# Reshaping a minibinder against orotate phosphoribosyltransferase

Our starting design was a 63-residue minibinder that laid a sheet of beta strands across helices of its target, orotate phosphoribosyltransferase from Streptococcus pyogenes serotype M3.

Target sequence: MTLASQIATQLLDIKAVYLKPEDPFTWASGIKSPIYTDNRVTLSYPKTRDLIENGFVETIRAHFPEVEVIAGTATAGIPHGAIIADKMTLPFAYIRSKPKDHGAGNQIEGRVLKGQKMVIIEDLISTGGSVLDAAAAASREGADVLGVVAIFTYELPKASQNFKEAGIKLITLSNYTELIAVAKLQGYITNDGLHLLKKFKEDQVNWQQ

Starting design: IDFELFEFKSDNEYRVLLFFEDGDDEYALIFRVTEDDGDYSFEIELYKNGEELAYYYEFIEKR

Co-folded model of the target and the binder:
Amino acid sequence: MTLASQIATQLLDIKAVYLKPEDPFTWASGIKSPIYTDNRVTLSYPKTRDLIENGFVETIRAHFPEVEVIAGTATAGIPHGAIIADKMTLPFAYIRSKPKDHGAGNQIEGRVLKGQKMVIIEDLISTGGSVLDAAAAASREGADVLGVVAIFTYELPKASQNFKEAGIKLITLSNYTELIAVAKLQGYITNDGLHLLKKFKEDQVNWQQ
Amino acid sequence: IDFELFEFKSDNEYRVLLFFEDGDDEYALIFRVTEDDGDYSFEIELYKNGEELAYYYEFIEKR
């Protein structure tokens, strides 16, 4: 079983992710969705958390060996970023969602040197807007952002478009495709459920509208 | 035979999920082809009732 499949299994087992293709959720937008995610739950499960943090370290070493600082996005990325930085014996900083109310408008907490090679940590990628805003803020303050690493992505077409337009590399430990495959494999859903989940990935806006 | 096949394609990955039953047992075959800078990797995983039964990996280097 690959790391991506192992993480997907753990997300389902600890109920950080729910799949209900036949009895879907309604998001605040009014869109029907077969998936609900709260990856903050992973922080409360030490064994799952260790799998995730070790997976982050392996991924960063493989794809961004030149990394000099780990940055967490406020708020959910901060705990993971701190744990990763500790495991790698690297500097840690975190990026606020907005500049401070007063002062120079700095969004980085901690110390980041000009040109320092940064990897940004996030827990979940939906459209990528928030983490890409954080990456832009870090770059404006002098960091050399190598890329973003996150636990999970819905694999939305909009996310792919946003990261491509920003010129920012995204790598995730797991993804929607791994999750729905594992869900079928482990008996969380039926073949009919998997058909519905595949259709959601293809067109989330019009799914069951 | 009651086979269900699911196909996923992206810029650098092709994946096939094949599910079938034999009596009370459920089997899954997962086939992956991944491209990275002209190199290809092939992975085949076989599961029985959600547990890994076999695994195959092959790497084909860019010439």

On the binder's first strand, Phe6 rested against target Leu194 and His195, and Phe8 against target Thr177, Ile180 and Lys198. Binder Leu17, Phe19 and Tyr47 covered target Ala181, Lys184 and Leu185, respectively, while binder Arg15 and Arg32 formed salt bridges with target Glu178.

Every structure and effect here came from comparing computer predictions, with nothing measured.

## The sheet face and its margins

The first step modified the binder through Val16Ile, Glu21Asp and Tyr55Arg, and its predicted affinity rose. None of the old residues had a lasting contact with the target, and among the new ones only Arg55 reached it, grazing target Met1 and Thr2. Such faint contact hardly explained the gain. All three mutations were carried forward.

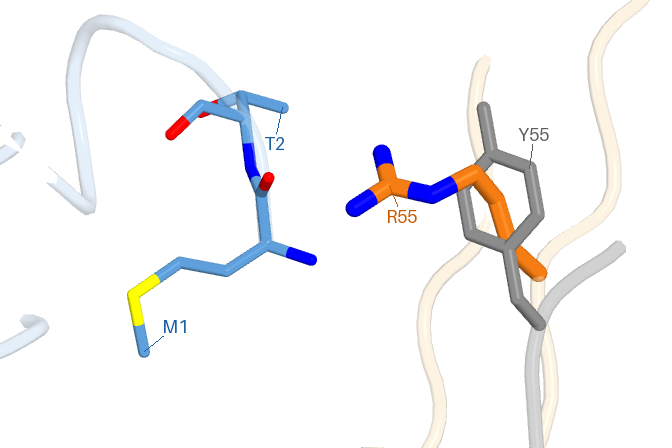
Tyr55Arg beside target Met1 and Thr2, with the old side chain in gray, the new one in orange and target residues in blue. Only one of the repeated predictions is pictured each time, with dashes for its possible hydrogen bonds; the text counts only contacts that most of the models share.

The effect of Arg15Met on modelled binding was favorable. On the second strand, methionine still lay against target Thr177 and Glu178 but gave up the salt bridge to Glu178. Elsewhere, binder Asp36 gained a hydrogen bond to target His63 and a salt bridge to target Lys169. With binder Arg32 already paired with that glutamate, an uncharged side chain may have packed here at a lower cost in shed water. Met15 stayed.

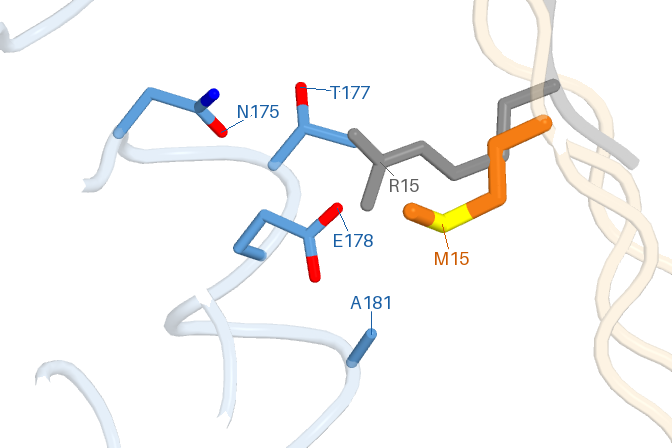
Arg15Met among target Asn175, Thr177, Glu178 and Ala181.

The combination of Glu4Asp, Glu13Leu and Glu58Lys was likely a wash. Binder Asp4 hydrogen-bonded to target Asn191 in place of His195. Leu13 removed a negative charge near target Glu155 and Glu178 and leaned on target Thr177, while binder position 58 remained out of contact. The running best was unchanged.

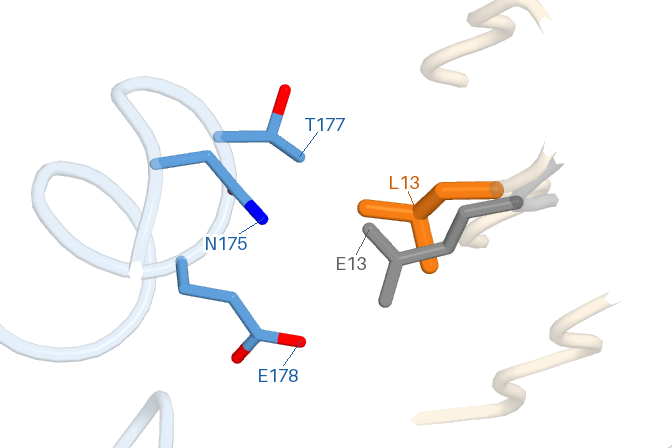
Glu13Leu near target Asn175, Thr177 and Glu178.

## The aromatic contacts and the salt bridge

In comparison to the running best, the binder carrying Phe6Met, Phe8Asn, Glu45Met and Arg55Trp showed a large loss of predicted affinity. It could no longer be placed reliably on the target. Binder Glu45 and Arg55 had only brushed the target's amino terminus, so losing the well-packed phenylalanines seemed the likelier cause, although neither was changed alone. The set was dropped.

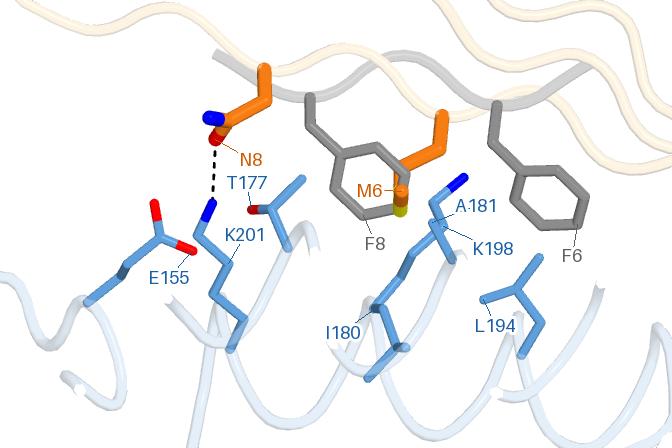
Phe6Met and Phe8Asn with target residues including Thr177, Ile180, Leu194 and Lys198.

The next step brought in Asn12Asp, Arg32Lys, Tyr47Leu and Ile60Val, and expected affinity fell steeply. No dependable arrangement emerged, and none was kept. Binder Asn12 and Ile60 had made no regular contact, whereas Arg32 had paired with target Glu178 and Tyr47 had covered target Leu185. Perhaps lysine lacked the geometry of arginine's broad charged group, or leucine the reach of a ring.

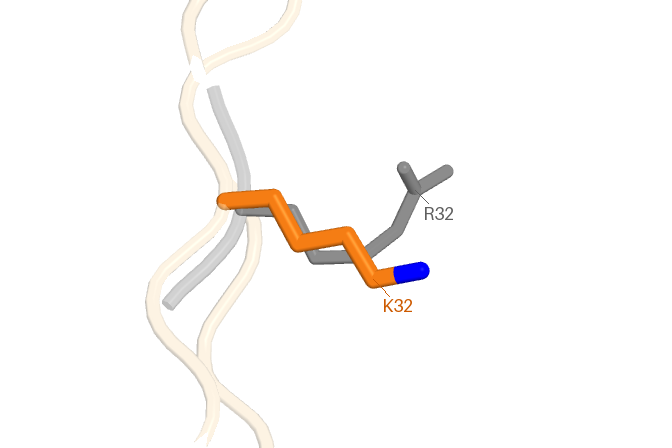
Arg32Lys, with the old binder overlaid on the new pose and no target residue near enough to draw.

The computed effect of Glu4Asp, Leu17Ile, Arg32Lys and Glu45Lys on binding was severely detrimental. Placement was again uncertain, leaving the old contacts with target Asn191, His195, Ala181 and Glu178 in doubt. Arg32Lys had now appeared in two rejected sets, which made it a suspect without proving it responsible.

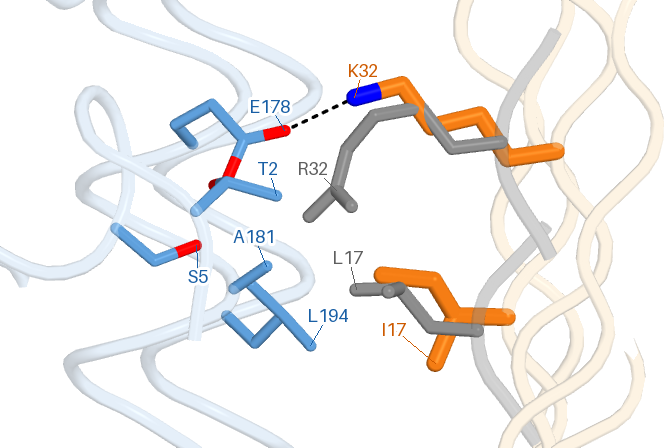
Arg32Lys and Leu17Ile with target Thr2, Ser5, Glu178, Ala181 and Leu194.

Together, Phe6Asp, Leu17Ile, Glu45Lys and Tyr47Leu were likely a major setback. The modelled complex was too uncertain to reveal new contacts. A charged aspartate would plausibly be a poor substitute for the ring against target Leu194, but the aromatic partner of target Leu185 was gone too, so the blame could not be divided. This set was also discarded.

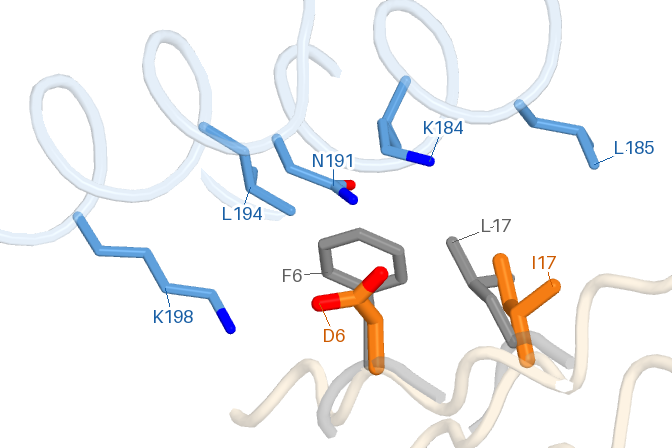
Phe6Asp and Leu17Ile near target Lys184, Leu185, Asn191, Leu194 and Lys198, with the old binder overlaid on the new pose.

## The first hairpin and its surroundings

Compared with the running best, the binder carrying Glu13Leu alone showed a slight gain in predicted affinity. The glutamate had sat near target Glu155 and Glu178, where like charges would repel. Leucine presumably eased that repulsion as it settled against target Thr177. Nearby, binder Ser10 gained hydrogen bonds to target Glu155 and Lys201, and binder Lys9 a backbone hydrogen bond to that same lysine. Leu13 was retained; its earlier companions, Glu4Asp and Glu58Lys, may have masked this small benefit.

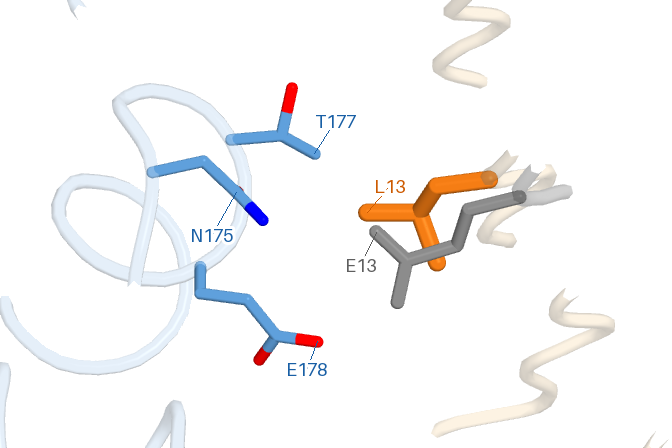
Glu13Leu beside target Asn175, Thr177 and Glu178.

When Glu4Ile, Ser10Gln and Arg55His were introduced, computed affinity held steady. Yet the binder sat differently. Its position 4 moved from target Asn191 to Arg40 and Leu43, its position 10 from target Glu155, Thr177 and Lys201 to Asp86, and its position 55 from target Met1 to Asp101. A similar outcome thus concealed a different interface, and the running best stood.

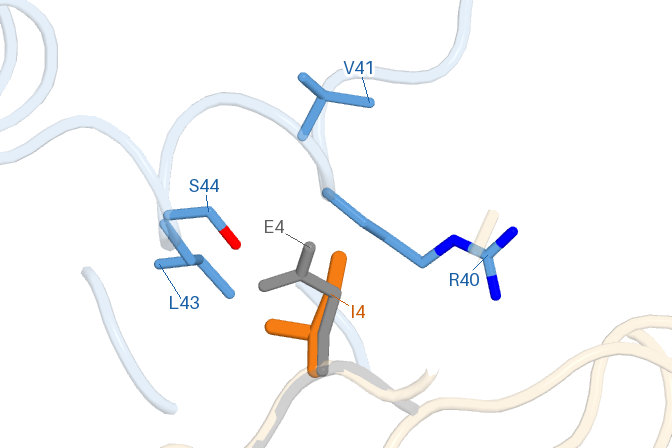
Glu4Ile by target Arg40, Val41, Leu43 and Ser44, with the old binder overlaid on the new pose.

The effect of Ser41Thr on predicted binding was neutral. Neither side chain at this fourth-strand position engaged the target. Elsewhere, binder Phe19 reached target Leu185 and binder Glu26 formed a salt bridge with target Lys184, while binder Glu7 lost its backbone hydrogen bond to target Lys198. The mutation was not adopted at this step.

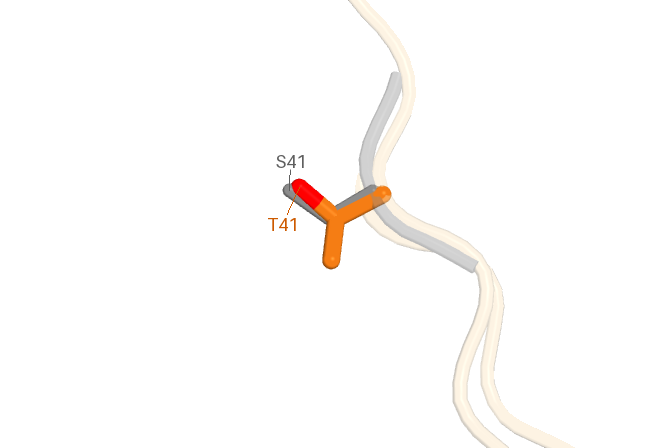
Ser41Thr, with no target residue close enough to show.

The set Glu4Asp, Phe6Tyr, Asp11Glu and Thr34Ile was likely a serious setback. Binder Asp4 and Tyr6 both hydrogen-bonded to target Asn191, but the ring no longer met target His195. Binder position 11 lost its hydrogen bond to target Ser160, and Ile34 merely skimmed target Thr2. Binder Leu13 and Met15 also came away from target Thr177, and binder Ser10 from target Lys201. The new bonds apparently could not repay a loosened hairpin, and the set was rejected.

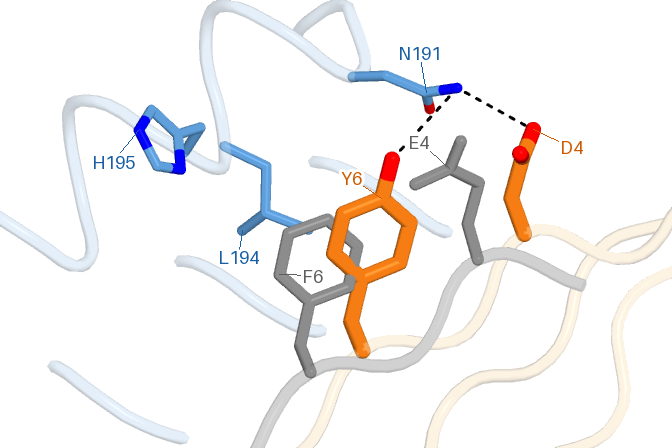
Phe6Tyr and Glu4Asp beside target Asn191, Leu194 and His195.

## The target's amino terminus and the middle of the sheet

Against the running best, the binder carrying Asp2Glu, Lys9Glu, Ser41Thr and Glu43Tyr showed a gain in modelled affinity. Binder positions 2 and 41 stayed out of contact, and position 9 kept its backbone hydrogen bond to target Lys201. Where binder Glu43 had only grazed target Thr2, tyrosine now rested against it. Binder Glu45 also gained a hydrogen bond to the backbone of target Met1, and binder Tyr47 packed against that methionine. A closer fit at the terminus was a plausible explanation, though no single mutation could claim it. All four were carried forward.

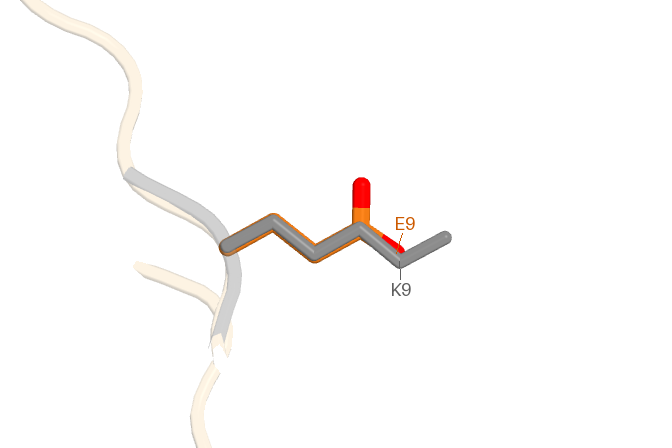
Lys9Glu, with no target residue near enough to be drawn.

With Leu17Ile as the only modification, expected affinity stayed level. Both isomers lay against target Ala181. Binder Glu4 and Phe19 picked up packing with target His195 and Leu194, respectively, while binder Met15 lost touch with target Glu178. Leu17 remained, but the result suggested that isoleucine alone had not caused the earlier collapses.

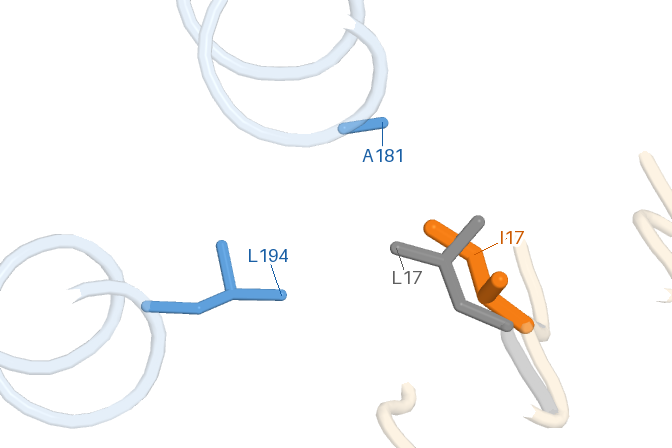
Leu17Ile with target Ala181 and Leu194.

The effect of Leu13Glu, Leu17Ile, Glu45Thr and Arg55Tyr on predicted binding was strongly detrimental. The binder had no trustworthy placement, and the set was dropped. Binder Leu13, which had touched target Thr177, was acidic again, and the glutamate that had bonded to target Met1 was gone. Since position 13 had mattered only slightly alone and Leu17Ile had been neutral, the changes facing the terminus, or the combination, probably contributed.

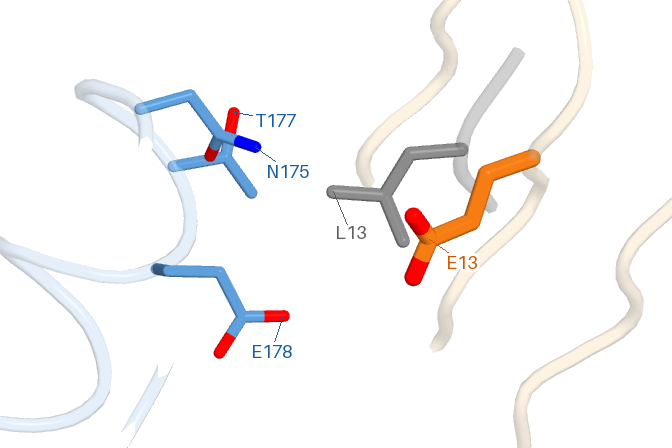
Leu13Glu near target Asn175, Thr177 and Glu178.

## The whole interface

The best design overall carried Asp2Glu, Lys9Glu, Glu13Leu, Arg15Met, Val16Ile, Glu21Asp, Ser41Thr, Glu43Tyr and Tyr55Arg. It was predicted to bind far better than the start, with a confidently modelled interface.

Final design: IEFELFEFESDNLYMILLFFDDGDDEYALIFRVTEDDGDYTFYIELYKNGEELARYYEFIEKR

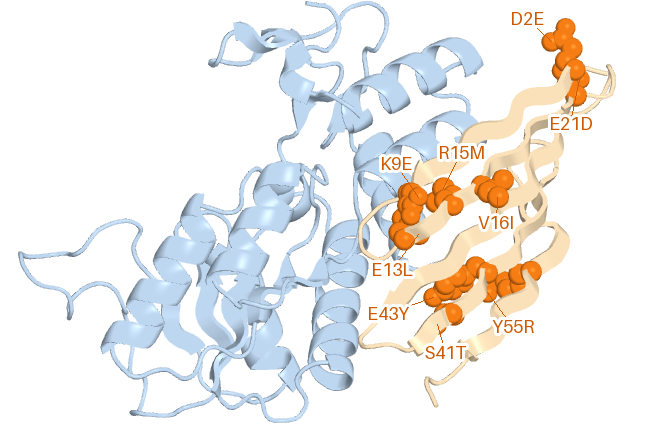
The final complex, with the target in pale blue, the binder in pale orange and side chains that differ from the start as orange spheres.

The predictions favored a largely hydrophobic sheet face over the target helices running from Thr177 to Lys201. On the binder, that meant phenylalanines at 6, 8 and 19, leucine or isoleucine at 17, and uncharged packing residues at 13 and 15, where leucine and methionine each helped on their own. Binder Tyr43, Glu45 and Tyr47 extended the interface to the target's amino terminus.

Polar contacts ringed this face: binder Ser10 with target Glu155 and Lys201, binder Asp11 with target Ser160, binder Glu26 with target Lys184, binder Arg32 with target Glu178, and binder Asp36 with target His63 and Lys169.

The predictions argued against an acid at binder position 13. They also disfavored sets that replaced binder Phe6, Phe8, Asp11, Arg32, Glu45 or Tyr47, even where the swap looked conservative, although those warnings all came from mutations made in groups.